# Fitting an antibody to a Pontibacillus inner spore coat protein

A proline sits at the end of a short loop in this Pontibacillus inner spore coat protein, just where the chain becomes a strand. That loop, a second loop and the nearby polar helices form the site for a designed antibody Fv.

The target sequence: MNPYQNHYPVYYTPYMLVPVNPLQYQQQIVSRQYPDVTTKKFQESSQAYQNLINDSQIISQRFAESGNLRRKVMRAAQKSDHNTVVHLIQNTGISHPIEVSYNPDSIKVTIMDIEESPTSKLIMALRW

The starting antibody: VH: QVQLVQSGAEVKKTGSSVKVSCKASGYKFTSHNIHWVRQAPGQALEWMGHFIPLFSKAKYNDKFKGRVTLTVDRSMSTAYMELSSLRSEDTAMYYCKTFVEDHQYWGQGTMVTVSS VL: DIVMTQSPDSLAVSLGERATINCKSSQSPRYEKYLPRFLTWYQQKPGQPPKLLIYWASIRASGVPDRFSGSGSGTDFTLTISSLQAEDVAVYYCQNNLGRHWTFGQGTKVEIK

Computed backbone of the complex, before any changes:
């Protein structure tokens, strides 16, 4: 517990912060100790995150390799056919659900590990 | 045309190991994961794991943890599945598969028979 | 672990009649928005590797006849063969490949009555 201490008391009217018992008060603030951190959940989520990275590489490679895929995605986006954009990218062989957003200059693909709590996300932002 | 060609049938004794190969052709081998699925006679399909060439990393079904090793030889475009400490219940047809474009491709299967 | 439960285990249907196979995922209902994207159906004939029929719960793979259809929502999915043909005698499997859970159902054998 990290107490918020006034180490410079001002002896004044009732609005002054005055320790009732300096020794007891001093012992109460002797050390604000941080507990040792445990990193197990962080290690586990960091390892699981590699699965999102894998999916991002699959998507990136498919976009790089296939002009047909790039063309289909861009045309669907031009028509505001959001479902087709999602379908085309989702069906690249990945294991995590995606959502997309885009404007004339770029596309964002959000890859979600919905089995993590809270949900882990990786966002690909690509110019087009 | 995408093709996965597996090594021939194996007869093995309990306690030994088997290594099944899966040679890929007709696509960029490093761009696509290779999955391994087995099927004991008269039983359901069972996913064993997959190999991710981009990271040279395998993911396994926990049921097989410690007994299955998935590897690849990139220069030969060949994936390998090694199953150790064989038991009679490991008698099964072993398949490799991949997903290229919007199609799945399966190897022809490798029958592994484990006997005492 | 995630379990994919099919029903029935076997099914006998007259030629030309409808065959219906159910598949239920043990995953939490909170996955229901995305689970259909990863729900896949396979057909397997003796001595052959499985053949992809349906992906995204309802999209027929290339070359699959119109009589095959998939549907479902939440954690419950259905494969329907609207008019059973002789060549449809096979074992049918559903599969969930969402995230870390790559699980097949136990299979449903479809036979001519």
């Amino acid at each position: 517990m990290n107490p918020y201490q006034n180490h410079y008391p001002v002896y004044y009217t009732p609005y002054m912060l005055v320790p009732v018992n300096p020794l007891q008060y001093q012992q109460q603030i002797v050390s604000r100790q941080y507990p040792d951190v445990t990193t197990k959940k962080f290690q586990e989520s960091s390892q699981a995150y590699q699965n999102l990275i894998n999916d991002s590489q699959i998507i990136s490679q498919r976009f790089a390799e296939s002009g047909n895929l790039r063309r289909k995605v861009m045309r669907a986006a031009q028509k505001s056919d959001h479902n087709t954009v999602v379908h085309l990218i989702q069906n690249t062989g990945i294991s995590h659900p995606i959502e997309v957003s885009y404007n004339p200059d770029s596309i964002k693909v959000t890859i979600m590990d919905i089995e993590e709590s809270p949900t882990s996300k990786l966002i690909m932002a690509l110019r087009w | 045309q995408v093709q996965l060609v597996q090594s021939g049938a194996e007869v093995k004794k309990t306690g030994s190991s088997v290594k099944v190969s899966c040679k890929a052709s007709g696509y960029k081998f490093t761009s696509h994961n290779i999955h391994w699925v087995r099927q004991a006679p008269g039983q359901a399909l069972e996913w064993m794991g997959h190999f991710i060439p981009l990271f040279s990393k395998a993911k396994y079904n926990d049921k097989f943890k410690g007994r299955v090793t998935l590897t690849v030889d990139r220069s030969m475009s060949t994936a390998y599945m090694e199953l150790s400490s064989l038991r009679s219940e490991d008698t099964a047809m072993y398949y490799c598969k991949t997903f290229v474009e919007d199609h799945q491709y399966w190897g022809q299967g490798t029958m592994v028979t484990v006997s005492s | 672990d995630i379990v994919m439960t099919q029903s029935p285990d076997s099914l006998a249907v007259s030629l030309g009649e409808r065959a219906t196979i159910n598949c239920k995922s043990s995953q939490s209902p909170r996955y229901e928005k995305y689970l259909p994207r990863f729900l896949t159906w396979y057909q397997q004939k003796p001595g052959q590797p499985p053949k992809l029929l349906i992906y995204w719960a309802s999209i027929r793979a290339s070359g699959v006849p119109d009589r095959f259809s998939g549907s479902g929502s939440g954690t419950d999915f259905t494969l329907t063969i609207s008019s059973l043909q002789a060549e449809d005698v096979a074992v049918y499997y559903c599969q969930n490949n969402l995230g870390r859970h790559w699980t097949f159902g136990q299979g449903t054998k479809v036979e001519i009555k």

Every structure and binding outcome here is a computed prediction, not a measurement. Antibody residues carry H: or L: for the heavy or light chain, target residues have no prefix, and numbering is sequential along each chain. Each variant is made from the baseline, the best design so far.

## The light chain along the loops and strand

With threonine in place of L:Leu98 in CDR-L3, does the variant or the baseline bind more tightly? Neither, by prediction, so leucine stays. It rests against Ile114, whereas the smaller threonine only grazes Ser95. A new hydrogen bond from L:Arg30 to Thr119 may offset the lost packing.

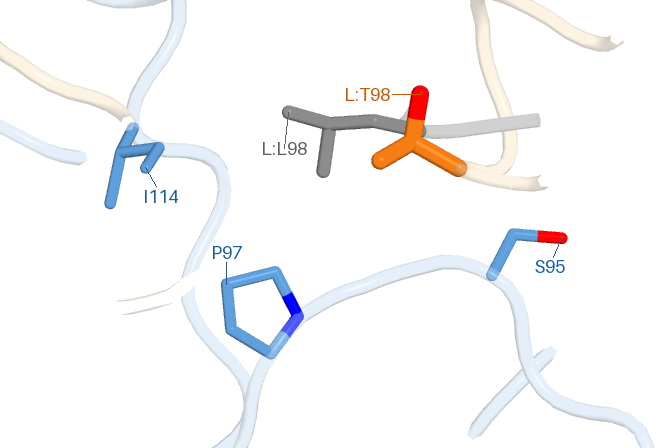
Threonine (orange) in place of L:Leu98 (gray), with target residues Ser95, Pro97 and Ile114 in blue. Dashes in these pictures mark polar contacts in a single prediction; the discussion ignores those that don't recur across predictions.

How does the antibody bind with tyrosine in place of L:Arg37 in CDR-L1 and lysine in place of L:Arg100 in CDR-L3? It is predicted to bind far more weakly, and both mutations are dropped. In the baseline, L:Arg37 hydrogen-bonds to Gln90 and the Ile98 backbone and forms a salt bridge with Glu99, while L:Arg100 pairs with Asp113 and Glu116. The variant cannot be placed reliably, so disruption of these charged contacts is only a plausible explanation.

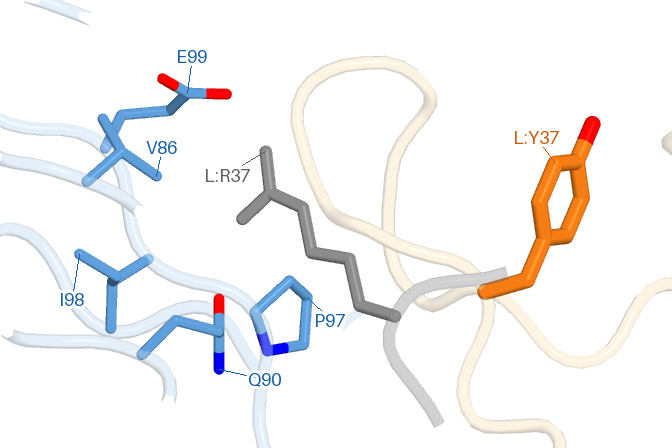
Tyrosine in place of L:Arg37, laid onto the earlier pose beside Gln90, Ile98 and Glu99.

## Facing the helices

What happens to affinity with glutamine in place of H:Asn33 in CDR-H1 and leucine in place of H:Phe55 in CDR-H2? Predicted affinity increases, and this becomes the baseline. Asparagine only brushes Ile58, but the longer glutamine hydrogen-bonds to the Gly93 backbone. Leucine keeps phenylalanine's packing against Asn54 and Gln57. Nearby, H:Lys57 gains a hydrogen bond to Asn54 and H:Leu54 leaves Gln57. Either mutation could account for the gain.

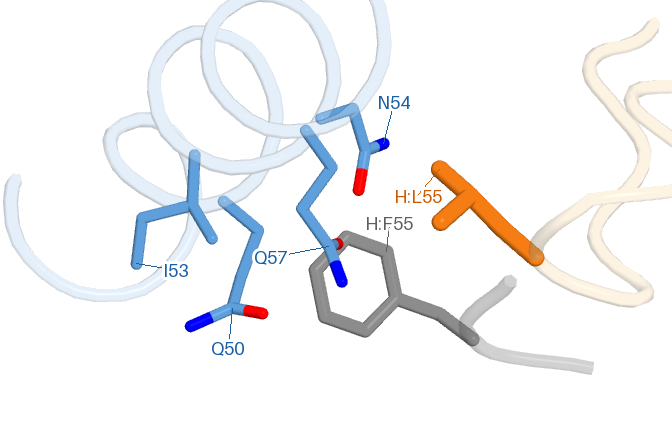
Leucine in place of H:Phe55, near Asn54 and Gln57.

Which binds more tightly, the baseline or a variant with phenylalanine in place of H:His32 in CDR-H1 and tyrosine in place of L:Arg100? The variant does in the model, and both mutations carry forward. In this baseline, the histidine hardly reaches Arg62 and the arginine only skims Glu115. Phenylalanine now lies against Arg62, and tyrosine against Asn51, Ser95 and His96. Together, the rings seem to fill loose spots, although H:Gln33 loses its bond to Gly93.

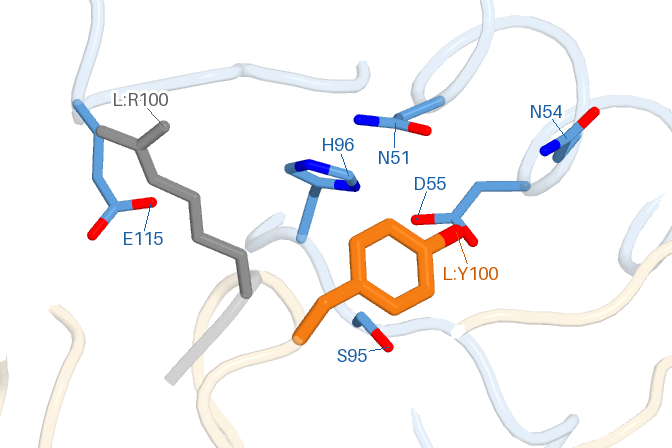
Tyrosine in place of L:Arg100, with Asn51, Ser95, His96 and Glu115.

## CDR-L1 and CDR-H2

How does a variant bind with glycine in place of L:Tyr34 and valine in place of L:Arg37, both in CDR-L1? Modelled binding is far weaker, so the baseline stands. The tyrosine covers Pro97, Met112 and Ile114 and hydrogen-bonds to Glu99, while the arginine links Gln90, Ile98 and Glu99. Neither replacement keeps a lasting contact, probably for want of reach and polar groups, and the antibody shifts on the target.

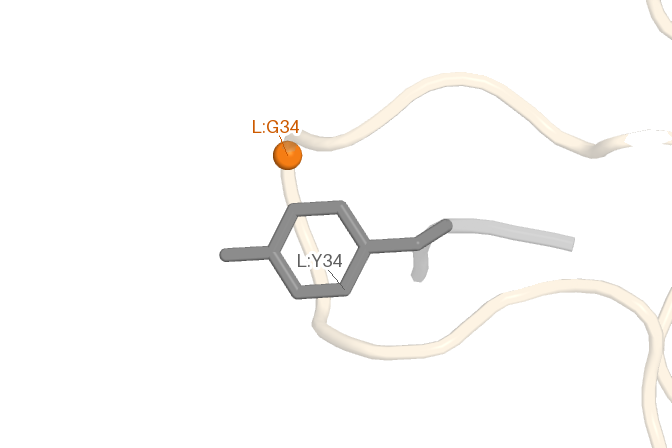
Glycine in place of L:Tyr34, with the old binder laid onto the new pose and no target residue close enough to draw.

What do valine in place of H:Ile52 and tyrosine in place of H:Lys59, both in CDR-H2, do to affinity? Computed affinity decreases, and neither is kept. Valine still meets Ile58. Tyrosine trades lysine's hydrogen bond to Asn51 for one to Asn54, which H:Lys57 gives up. The new bond may simply displace an existing one, though the smaller valine could also contribute.

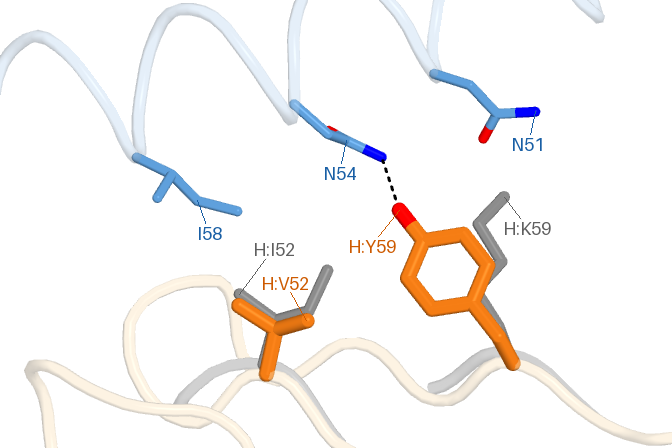
Tyrosine in place of H:Lys59 and valine in place of H:Ile52, with Asn51, Asn54 and Ile58.

## Around Asn91 and Ser95

With asparagine in place of L:Trp56 in CDR-L2, which design holds the target more tightly? They look equivalent in the prediction, and tryptophan stays. Its ring spans Val86, His87 and Gln90 and hydrogen-bonds to Asn91. Asparagine instead bonds to His87, and L:Arg37 loses its Gln90 hydrogen bond and Glu99 salt bridge. The contacts do not explain why these losses cost so little.

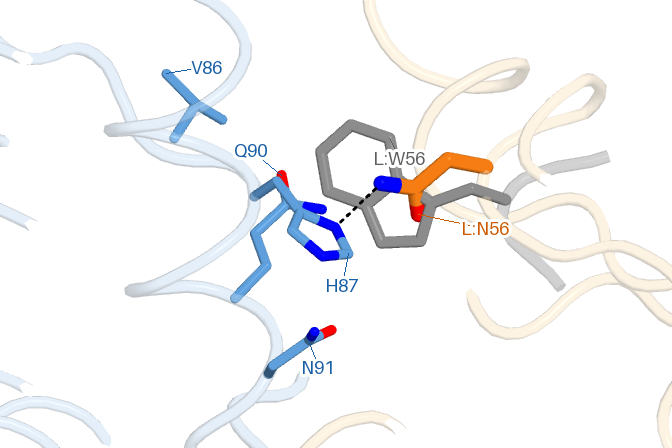
Asparagine in place of L:Trp56, beside Val86, His87, Gln90 and Asn91.

How does the antibody bind with tyrosine in place of L:Trp102 in CDR-L3? It is expected to bind much as the baseline does, and the mutation is left behind. Tryptophan scarcely meets Ser95, whereas tyrosine hydrogen-bonds to it, and L:Trp56 slips off Val86. A bond that replaces one to water may bring little net gain.

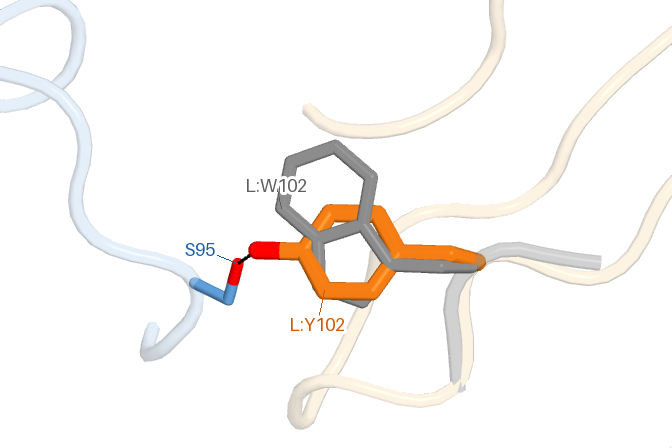
Tyrosine in place of L:Trp102, next to Ser95.

Does affinity change with asparagine in place of H:Leu54 in CDR-H2 and alanine in place of H:Phe99 in CDR-H3? No clear effect is predicted, so the baseline remains. Asparagine sits against Gln61 as leucine does, while alanine gives up phenylalanine's contact with Asn91. L:Tyr100 also leaves His96, but H:Gln33 regains its Gly93 bond, perhaps in compensation.

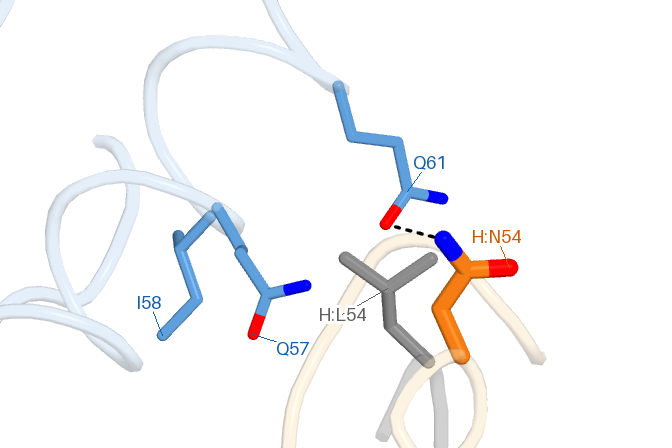
Asparagine in place of H:Leu54, with Gln57, Ile58 and Gln61.

Which binds more tightly, the baseline or a variant with arginine in place of H:Lys28 in CDR-H1 and histidine in place of L:Trp56? Neither has a predicted edge, and nothing carries forward. Arginine preserves the salt bridge to Glu65. Histidine covers less of the helix than tryptophan but hydrogen-bonds to His87 and Asn91. New packing by L:Arg37 on Val86 and L:Ile59 on His87 may make up the difference.

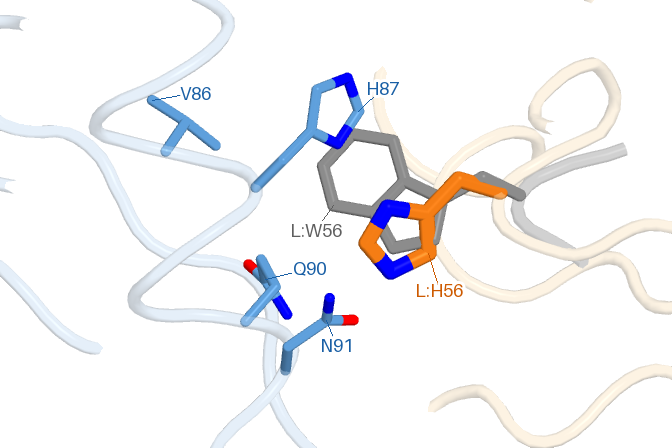
Histidine in place of L:Trp56, beside Val86, His87, Gln90 and Asn91.

## The surface around Pro97

How does a variant bind with threonine in place of both H:Phe32 and L:Tyr34? Far more weakly, according to the model, so both rings stay. H:Thr32 loses the packing against Arg62, and L:Thr34 retains Pro97 but lets go of Glu99, Met112 and Ile114. The salt bridge from L:Lys33 to Glu99 also disappears, as do hydrogen bonds to Glu65 and Asn91. Threonine is probably too small at one or both positions.

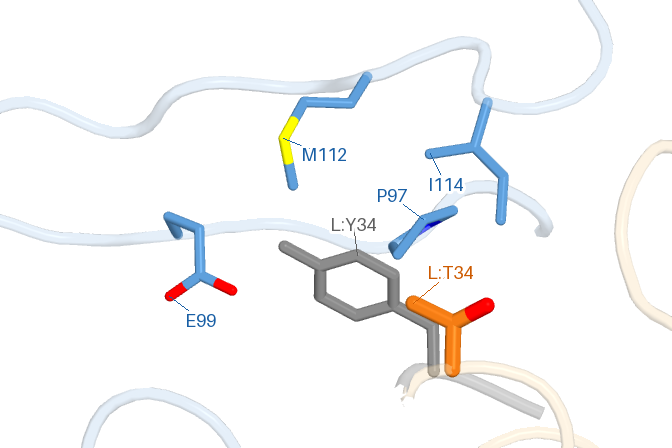
Threonine in place of L:Tyr34, with Pro97, Glu99, Met112 and Ile114.

What is the effect of glutamate in place of L:Phe38 in CDR-L1 and leucine in place of L:Gly99 in CDR-L3? Predicted affinity is about the same, and the baseline holds. Glutamate exchanges the ring's packing on Ser95, His96 and Pro97 for a hydrogen bond to Gln90. Leucine keeps glycine's backbone bond to Ser95 and adds contact with His96, Ile114 and Glu115. Neighboring hydrogen bonds rearrange, and the gains and losses appear to cancel.

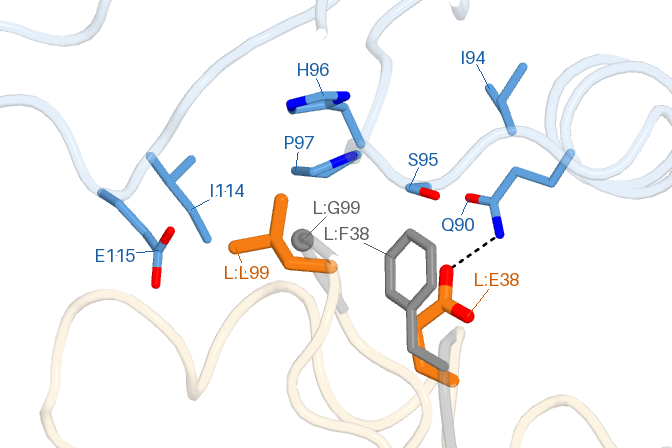
Leucine in place of L:Gly99 and glutamate in place of L:Phe38, with Gln90, Ser95, His96, Pro97 and Ile114.

With serine in place of L:Arg37 and threonine in place of L:Tyr100, which design binds more tightly? The baseline does, by a wide predicted margin, and it stays. The variant finds no dependable position, so its contacts are unknown. The short side chains presumably cannot replace arginine's reach to Gln90, Ile98 and Glu99, or tyrosine's coverage of Asn51, Ser95 and His96.

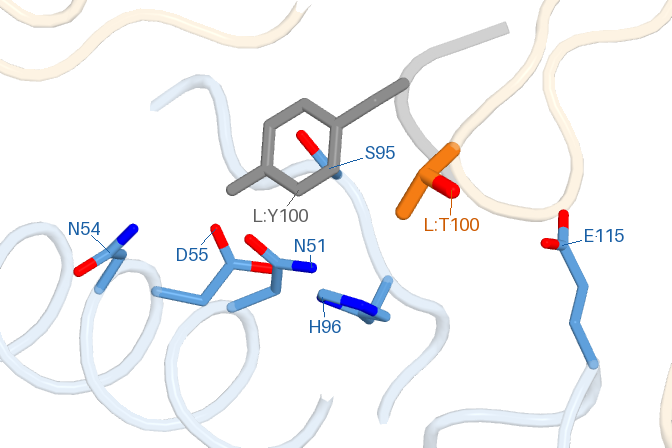
Threonine in place of L:Tyr100, with Asn51, Ser95 and His96.

## CDR-H3 between the helices

How does the antibody bind with proline in place of H:Glu101 in CDR-H3? It is predicted to bind more tightly and becomes the baseline. Glutamate's salt bridge to Arg62 gives way to proline packing against Asn91. H:Gln33 bonds to Gly93 again, H:Phe99 moves from Asn91 to Gly93, and H:Leu55 reaches Ile58, while H:Ser31 and H:Phe32 release Glu65 and Arg62. Proline restricts the backbone and may favor a loop shape that fits better here.

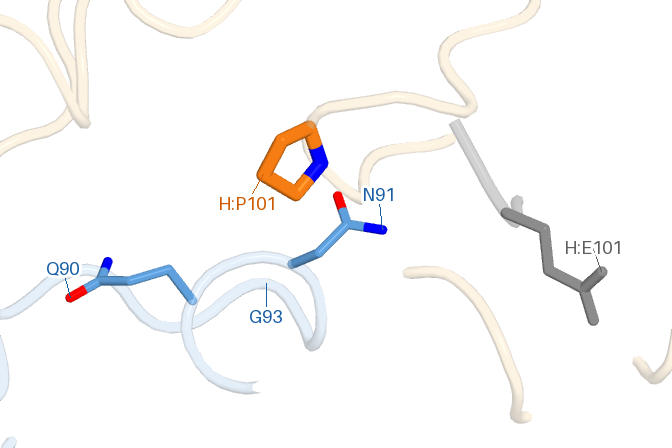
Proline in place of H:Glu101, with the old binder laid onto the new pose near Gln90, Asn91 and Gly93.

What happens to affinity with glutamate in place of H:Pro101 and arginine in place of L:Tyr100, restoring two starting residues? Computed affinity decreases, and the baseline is kept. Salt bridges return, from glutamate to Arg62 and from arginine to Asp113 and Glu116. Lost are proline's contact with Asn91, tyrosine's packing and its hydrogen bond to Asp55, and the heavy chain's contacts with Gly93. Close fit seems to be worth more here than these charge pairs.

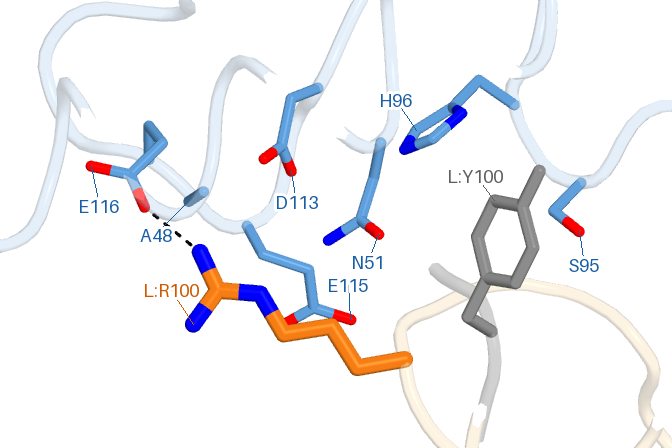
Arginine in place of L:Tyr100, with Asn51, His96, Asp113, Glu115 and Glu116.

## The whole interface

The best design carries H:Phe32, H:Gln33, H:Leu55, H:Pro101 and L:Tyr100. It is predicted to bind far better than the starting antibody, and its interface is modelled with confidence.

Its sequence: VH: QVQLVQSGAEVKKTGSSVKVSCKASGYKFTSFQIHWVRQAPGQALEWMGHFIPLLSKAKYNDKFKGRVTLTVDRSMSTAYMELSSLRSEDTAMYYCKTFVPDHQYWGQGTMVTVSS VL: DIVMTQSPDSLAVSLGERATINCKSSQSPRYEKYLPRFLTWYQQKPGQPPKLLIYWASIRASGVPDRFSGSGSGTDFTLTISSLQAEDVAVYYCQNNLGYHWTFGQGTKVEIK

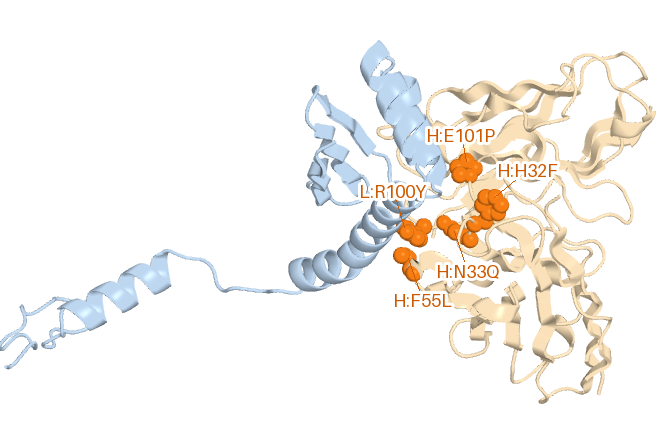
The final complex, with the target pale blue, the binder pale orange and side chains that differ from the start as orange spheres.

The predictions favor a light chain with an aromatic ring at L:34 over Pro97, Met112 and Ile114, and a long hydrogen-bond donor, arginine, at L:37 beside Gln90 and Ile98. Every large loss involves replacing one of these, though always alongside a second mutation.

They also favor proline at H:101 against Asn91, the only gain traced to a single mutation. Glutamine at H:33 reaching Gly93 and leucine at H:55 against the helix help as a pair, as do aromatic rings at H:32 and L:100. There is more freedom at L:56, L:98 and L:102, where the tested mutations make little predicted difference.

On this evidence, avoid shrinking L:Tyr34 or L:Arg37, and avoid trading close packing around the target's Asn91 to Pro97 stretch for extra salt bridges.